# Minibinder design against a Prosthecochloris pyrophosphokinase

The target was 2-amino-4-hydroxy-6-hydroxymethyldihydropteridine pyrophosphokinase from Prosthecochloris, an enzyme of folate synthesis. The site comprised one face of a helix, the neighbouring strands and loops, and the C-terminal tail of the sequence shown.

Target sequence: MALHTAYIGAGSNIGDRMDHLAKAYHRLLHTPGIENAAASSAYISEPLGITDQEMFTNMVFMLRTTLSPEQLLRICQDTETALGRPRQHERWGPRVIDLDILFFDTLQLTTPELVIPHPELHKRKFVLLPLLDIADPYHPALAKNARKLLEECPDTSKVMQQKGAPEAPF

Starting binder, 70 residues: MRRRLRRARRRFRRLRRELTPEEREDVERMGKSLWAILFGGPGRTRESIEVEVYEFMIELAEKILRRRRR

The two are predicted to dock like this:
Amino acid sequence: MALHTAYIGAGSNIGDRMDHLAKAYHRLLHTPGIENAAASSAYISEPLGITDQEMFTNMVFMLRTTLSPEQLLRICQDTETALGRPRQHERWGPRVIDLDILFFDTLQLTTPELVIPHPELHKRKFVLLPLLDIADPYHPALAKNARKLLEECPDTSKVMQQKGAPEAPF
Amino acid sequence: MRRRLRRARRRFRRLRRELTPEEREDVERMGKSLWAILFGGPGRTRESIEVEVYEFMIELAEKILRRRRR
Repeated sequence: MALHTAYIGAGSNIGDRMDHLAKAYHRLLHTPGIENAAASSAYISEPLGITDQEMFTNMVFMLRTTLSPEQLLRICQDTETALGRPRQHERWGPRVIDLDILFFDTLQLTTPELVIPHPELHKRKFVLLPLLDIADPYHPALAKNARKLLEECPDTSKVMQQKGAPEAPF
Repeated sequence: MRRRLRRARRRFRRLRRELTPEEREDVERMGKSLWAILFGGPGRTRESIEVEVYEFMIELAEKILRRRRR
């Protein structure tokens, strides 16, 4: 079975965002077919003209996987569901985590359920900045690498990198 | 928490000896990613993060070893 590289945009704007991101990362790595991973730095974005309400924290996960794109989509959806919503009365409230497939190798795929590369990634600094921490993938439909997409990105929002962690003790 | 950390470190060191060099690098890289994510959040001590990361790496190592025992 072939080993693919996929990039997942991960975002959270409710509660302890870093805890939600950690739980998503942990759960993905315990999924059969996900063999290896890395994570970008976290980035915090503020909507234009707004205080810290509805601020997003975004990361990109790089996964090494034997899963198909459709299987990976299902795993992302299952992970979103497993982490749930704030316990209160959230029959229709926001999920605590969003996981989006950004790239799957150099695949270009368009179906009603799945578009790869993600159709909005090149328009969003909160996606491109963390992606470029860990990779500079080629976008087959736009014929540009992610670095060039960032240079041309029309997004003027403020996106700030969160300070890095100290060196791990292992 | 200090006892839990010492136990987790000891257990991971034992499992680590059974991994190949490539498997060790993979597990430790994934552990470093979780370390960085957890350190970005509020309300956790360094010790609690270390415990969680070591326990995570133990789980990954055990998964690798279970697959090889066949």

All structures and changes in binding described here were computational predictions, with no measurement to confirm them.

The binder's second and third helices supplied most of the starting interface. They met the target's helix from Met18 to His30, its strand from Glu35 to Ala39 and its tail from Ala165 to Phe170. Each candidate carried swaps in the binder and was compared with the running best, initially the starting design.

## Met30→Gln + Lys32→Tyr

The predicted effect of this pair was negative, and the starting design stayed. Binder Met30 had packed against target Leu29, Asn36 and Ala37. Gln kept the first two contacts and hydrogen-bonded to the Ala37 backbone instead. Binder Tyr32 added target Ala168 to the existing contact with Phe170, while binder Ser33 lost its bond to the target's Ala39 backbone. A polar amide may have suited the surface near target Leu29 less well than Met, though either swap could have been responsible.

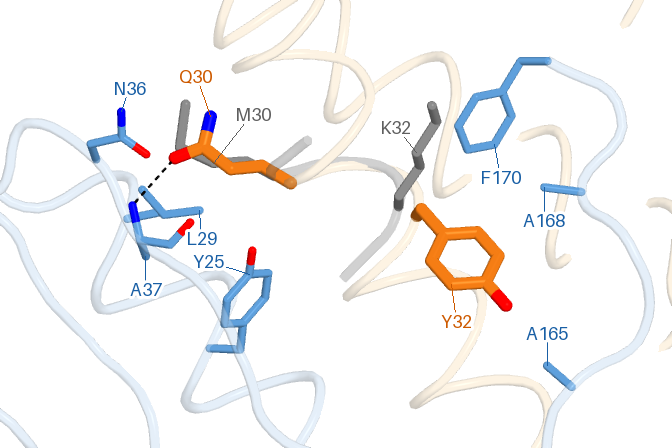
Met30→Gln + Lys32→Tyr near target Leu29, Asn36, Ala37, Ala168 and Phe170, with old side chains gray, new ones orange and target residues blue. Only one of the repeated predictions is pictured each time, with dashes for its possible hydrogen bonds; the text follows the consensus of the predictions, so the two can differ.

## Leu34→Tyr + Thr45→Ser

This candidate had a positive predicted effect and became the running best. Binder Leu34 had rested on target Ala22 and Tyr25, and the longer aromatic side chain also reached His26. Binder Lys63 gained hydrogen bonds to the backbone of target Thr31 and Ile34, although binder Arg44 lost its salt bridge to target Asp19. Binder position 45 made no lasting contact as Thr or Ser, so wider coverage of the target helix by the new Tyr was the likelier explanation.

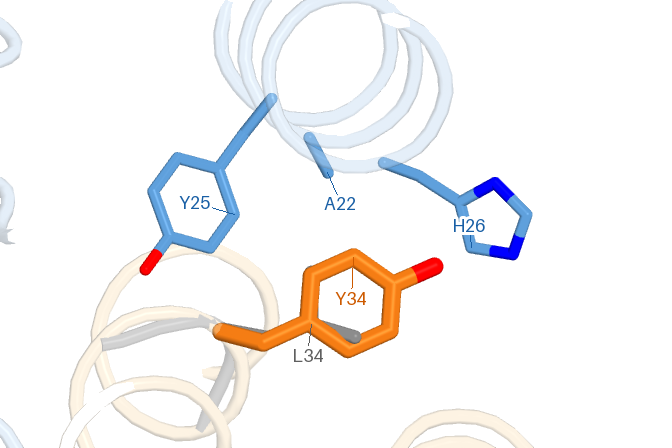
Leu34→Tyr beside target Ala22, Tyr25 and His26.

## Glu28→Ala + Ile37→Phe

Together these swaps had a strongly negative predicted effect and were dropped. Binder Ile37 had sat in a hydrophobic patch formed by target Met18, Leu21, Ala22, Tyr25 and Met59. Phe reached target Phe61 but lost Leu21, and binder Tyr34 and Leu38 lost packing against the target helix. The ring may have been too bulky to let its neighbours settle. Binder Ala28 also gave up most of the contact with target Phe170.

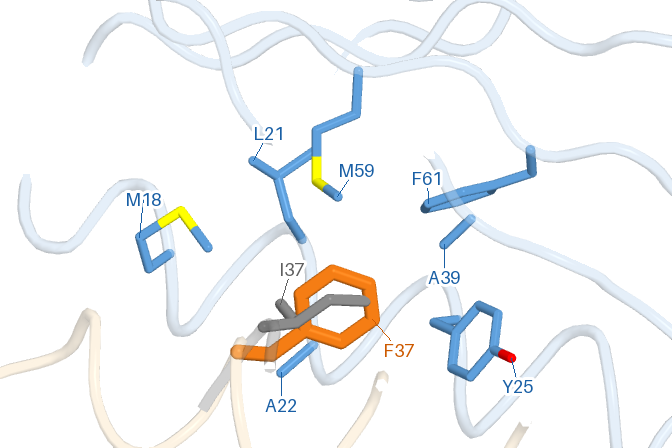
Ile37→Phe among target Met18, Leu21, Ala22, Tyr25, Met59 and Phe61.

## Glu28→Tyr + Glu50→Lys

The predicted effect was neutral, leaving the running best in place. Binder Tyr28 lay against target Phe170 as Glu had, and binder Lys50 still packed on target Pro169. Both target side chains are nonpolar, which may explain why removing one charge and reversing another mattered little.

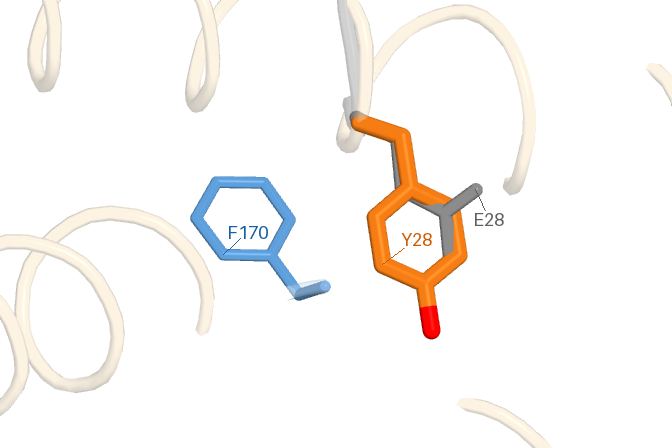
Glu28→Tyr next to target Phe170.

## Glu28→Leu + Ile37→Ala

A large negative effect was predicted, and neither swap was kept. Binder Leu28 preserved the contact with target Phe170. Binder Ala37, however, touched only target Ala22, leaving Met18, Leu21, Tyr25 and Met59 without the packing Ile had supplied. With both Phe and Ala appearing in much poorer candidates, this patch seemed to need a hydrophobic side chain of intermediate size.

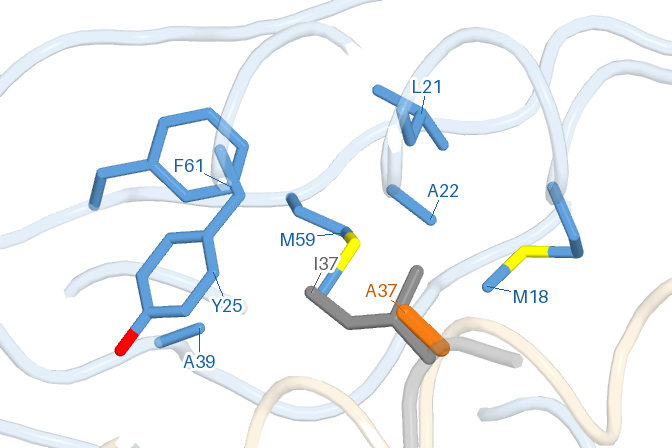
Ile37→Ala facing target Met18, Leu21, Ala22, Tyr25 and Met59.

## Gly31→Ser + Phe39→Tyr

This pair was neutral in its predicted effect and was not carried forward. Binder Ser31 packed against target Phe170, which Gly had only grazed, while binder Glu28 lost its contact there. Binder Tyr39 covered target Ala165 and Pro166 just as Phe had, so the added hydroxyl apparently offered little.

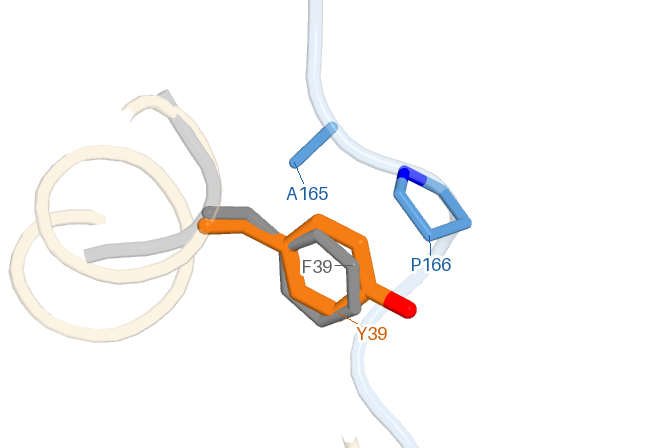
Phe39→Tyr against target Ala165 and Pro166.

## Tyr34→Arg + Lys63→Arg

The two arginines had a strongly negative predicted effect and were discarded. Binder Arg34 still met target Tyr25 and His26, even hydrogen-bonding to the latter, but no longer covered Ala22. Binder Lys63 had bonded to the backbone of target Leu29, Thr31 and Ile34, whereas Arg retained only the Leu29 bond. A compact ammonium group may have fitted that cluster of carbonyls better than a flat guanidinium, though the lost ring at binder position 34 could have mattered as much.

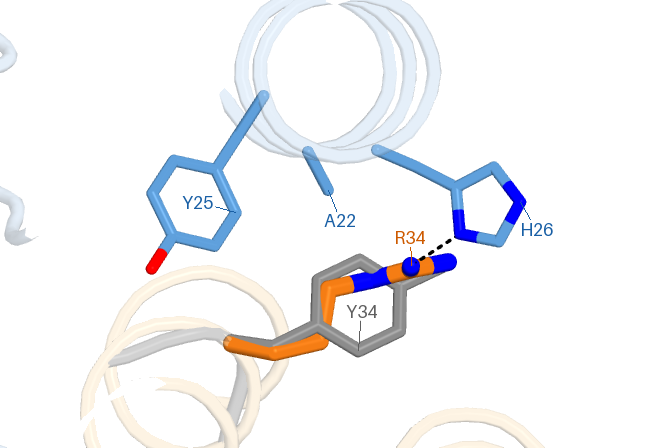
Tyr34→Arg beside target Ala22, Tyr25 and His26.

## Glu28→Asp + Arg29→Ala

Shortening these side chains had no appreciable predicted effect, and the running best stood. Binder Asp28 scarcely reached target Phe170, and binder Ala29 lost what had been only a marginal contact with target Asn36. Both positions appeared peripheral, which strengthened the suspicion that replacing binder Ile37 had caused the earlier losses in candidates that also changed Glu28.

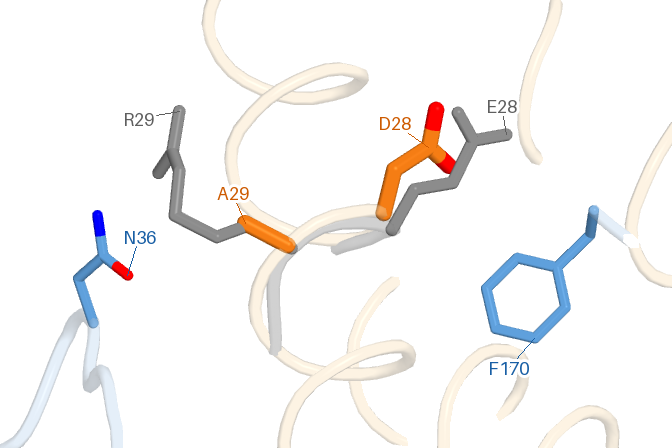
Glu28→Asp + Arg29→Ala near target Asn36 and Phe170.

## Ser33→Leu + Gly40→Gln

The predicted effect was negative by a wide margin, so the candidate was set aside. Binder Ser33 had packed on target Tyr25 and hydrogen-bonded to the Ala39 backbone. Leu added contact with target Ala38 but had no polar group to make that bond. Binder Gln40 packed on target Met18 and formed a backbone bond to Gln162, both of which Gly had only brushed. The missing bond to the strand, or crowding at the former glycine, could have outweighed these additions.

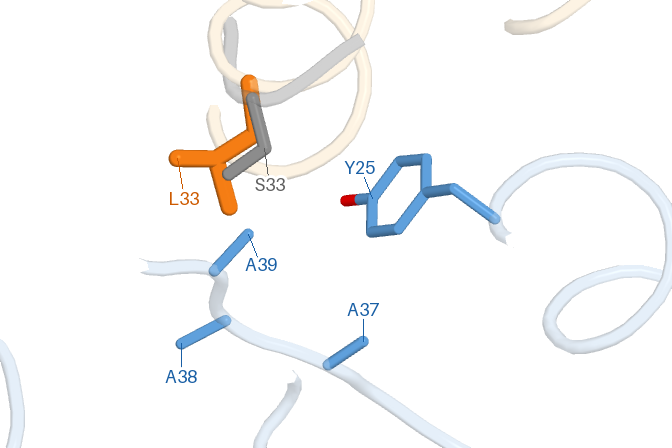
Ser33→Leu beside target Tyr25, Ala37, Ala38 and Ala39.

## Met30→Phe + Arg67→Asp

These swaps produced a large negative predicted effect and were not retained. The binder shifted on the target, with its Phe30 leaving target Leu29, Asn36 and Ala37 for the patch around Leu21, Ala22 and Met59. Binder Arg67 had formed a salt bridge with target Glu35, whereas Asp bonded to target His26. A rigid ring replacing flexible Met, or an acid replacing Glu35's positive partner, might have disfavoured the original pose.

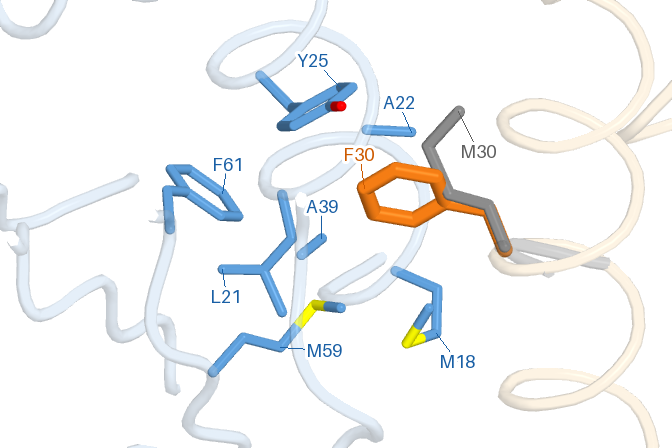
Met30→Phe near target Leu21, Ala22, Tyr25, Ala39 and Met59, with the old binder laid onto the new pose.

## Ser33→Asn + Pro42→Glu

Here the predicted effect was positive, and both swaps entered the running best. Binder Asn33 kept Ser's bond to the target's Ala39 backbone, added a hydrogen bond to Tyr25 and packed against Ala38 and Ala39. An amide can both donate and accept hydrogen bonds, which plausibly suited this spot between helix and strand. Binder Glu42 retained Pro's packing on target Asp16 and gained a backbone hydrogen bond to it, at the cost of bringing two negative charges close together. Binder Asp26 and Met30 lost bonds to target Asn36 and Tyr25, respectively. Neither swap was tried alone, so their shares of the gain remained uncertain.

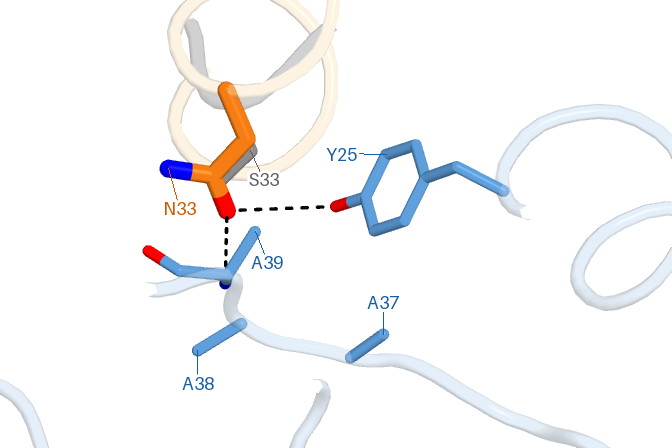
Ser33→Asn beside target Tyr25, Ala37, Ala38 and Ala39.

## Trp35→Tyr + Phe39→Met

The predicted effect was negligible, and the running best was unchanged. Binder Tyr35 kept contact with target Ala168 and Pro169 but lost Trp's packing on Glu167 and its bond to the Pro166 backbone. Binder Met39 touched target Pro166 but no longer Ala165. The reduced contact did not account for the neutral result, although the tail may simply have been accommodating.

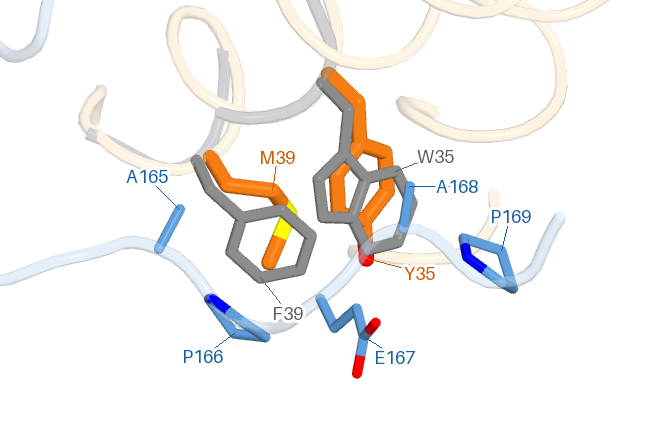
Trp35→Tyr + Phe39→Met along the target tail from Ala165 to Pro169.

## Lys32→Arg + Ser48→Glu

A neutral effect was predicted for this candidate, which was not adopted. Binder Arg32 packed on target Phe170 like the similarly long, basic Lys, and binder position 48 had no lasting target contact before or after. The salt bridge from binder Arg44 to target Asp19 returned without evident benefit.

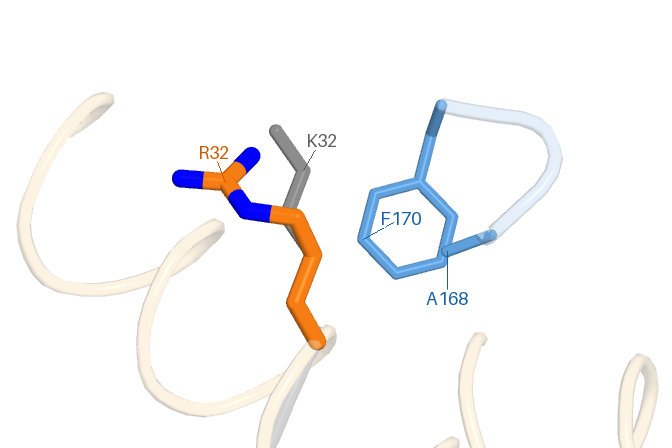
Lys32→Arg near target Ala168 and Phe170.

## Lys32→Arg + Val53→Ala

The running best remained, as this pair had essentially no predicted effect. Binder Arg32 now reached target Ala168 as well as Phe170, and binder Ala53 still touched Phe170 despite being smaller than Val. Binder Trp35 joined Tyr54 and Met57 around that ring, perhaps making up for the lost bulk.

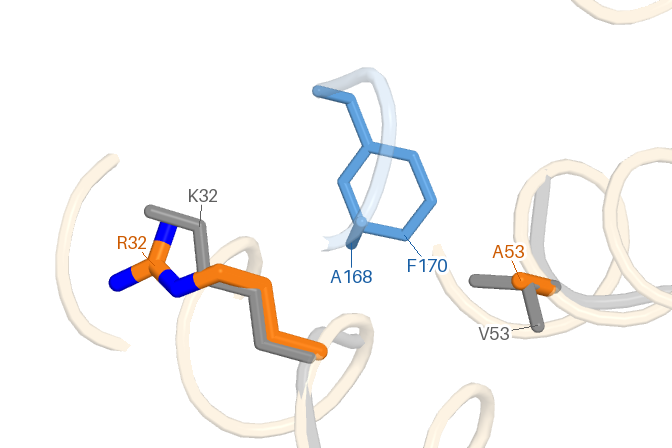
Lys32→Arg + Val53→Ala around target Ala168 and Phe170.

## Lys32→Arg + Phe39→Met

In combination these swaps were neutral in predicted effect, and neither was kept. Binder Arg32 held the contact with target Phe170, while binder Met39 again retained target Pro166 and lost Ala165. Binder position 39 thus appeared not to need an aromatic ring.

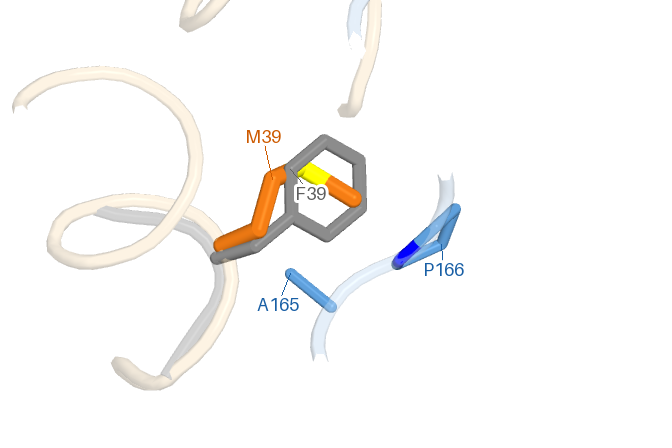
Phe39→Met next to target Ala165 and Pro166.

## Gly40→Leu + Phe56→Val

The prediction was a strongly negative effect, and the candidate was dropped. Binder Phe56 had spanned target Tyr25, His26, Leu29 and His30, but Val reached only His30. Binder Leu40 gained packing on target Met18 and Ala165, while binder Met30 lost contact with target Asn36 and Ala37. Uncovering the helix was a likely cause, although this was also another poor result with a larger residue replacing binder Gly40.

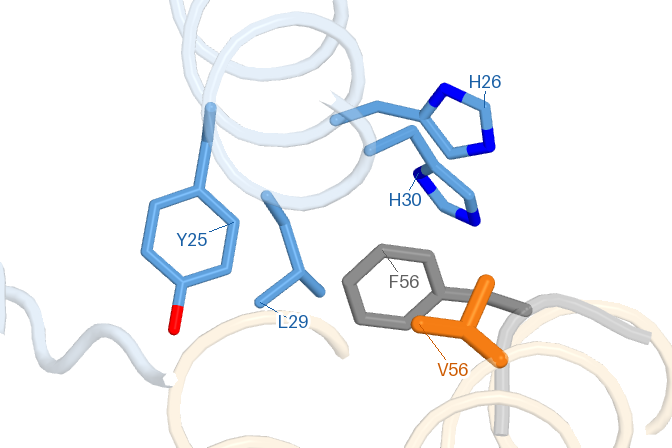
Phe56→Val facing target Tyr25, His26, Leu29 and His30.

## Asp26→Thr + Phe56→Trp

This pair had a large negative predicted effect and did not replace the running best. Binder Thr26 packed on target Asn36, which Asp had hardly touched, and binder Trp56 met the same helix residues as Phe. Nearby, binder Met30 lost packing on target Ala37, binder Glu59 lost packing on target His30, and binder Lys63 lost its bond to the target's Leu29 backbone. The larger ring may have pushed these neighbours away, though a contribution from the new Thr could not be excluded.

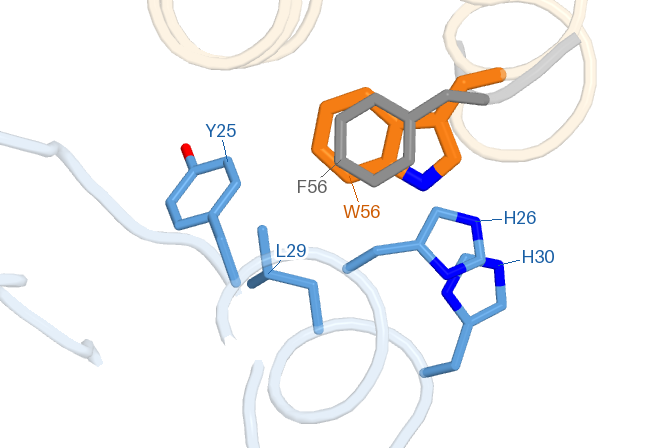
Phe56→Trp against target Tyr25, His26, Leu29 and His30.

## Final design and the target's preferences

The overall best carried Ser33→Asn + Leu34→Tyr + Pro42→Glu + Thr45→Ser. Its predicted effect relative to the start was strongly positive, and its interface was modelled with confidence.

Final binder: MRRRLRRARRRFRRLRRELTPEEREDVERMGKNYWAILFGGEGRSRESIEVEVYEFMIELAEKILRRRRR

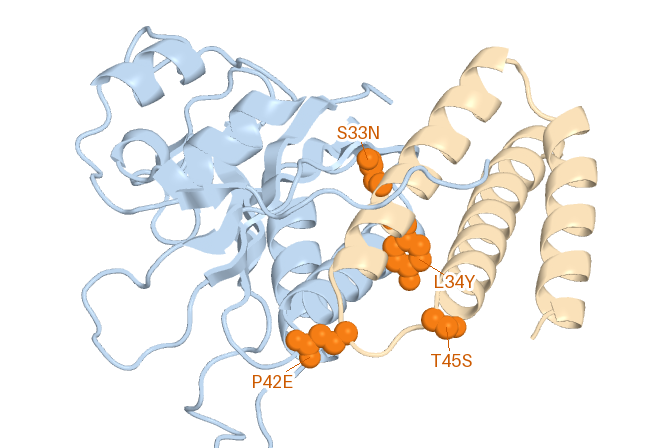
The final complex, with the target pale blue, the binder pale orange and side chains that differ from the start as orange spheres.

Because swaps came in pairs, the preferences at individual positions were inferences. The predictions favoured close-fitting coverage of the target helix: a medium, branched hydrophobe like binder Ile37 in the patch around target Leu21 and Met59, binder Tyr34 across target Ala22, Tyr25 and His26, and binder Phe56 over target Tyr25 to His30. They also favoured flexible, nonpolar Met30 on the binder between target Leu29 and the strand.

Around that core, the predictions favoured polar partners: binder Asn33 for target Tyr25 and the Ala39 backbone, binder Lys63 for the backbone near target Thr31, and binder Arg67 for target Glu35. The target's tail was more permissive, accepting several side chains at binder positions 28, 35 and 39, and conservative swaps at 32 and 53, with little predicted change.

The predictions argued against making binder positions 37 or 56 much larger or smaller, putting Gln or Phe at 30, Leu at 33, Arg at 34 or 63, or an acid at 67, and replacing binder Gly40 with a bulky residue.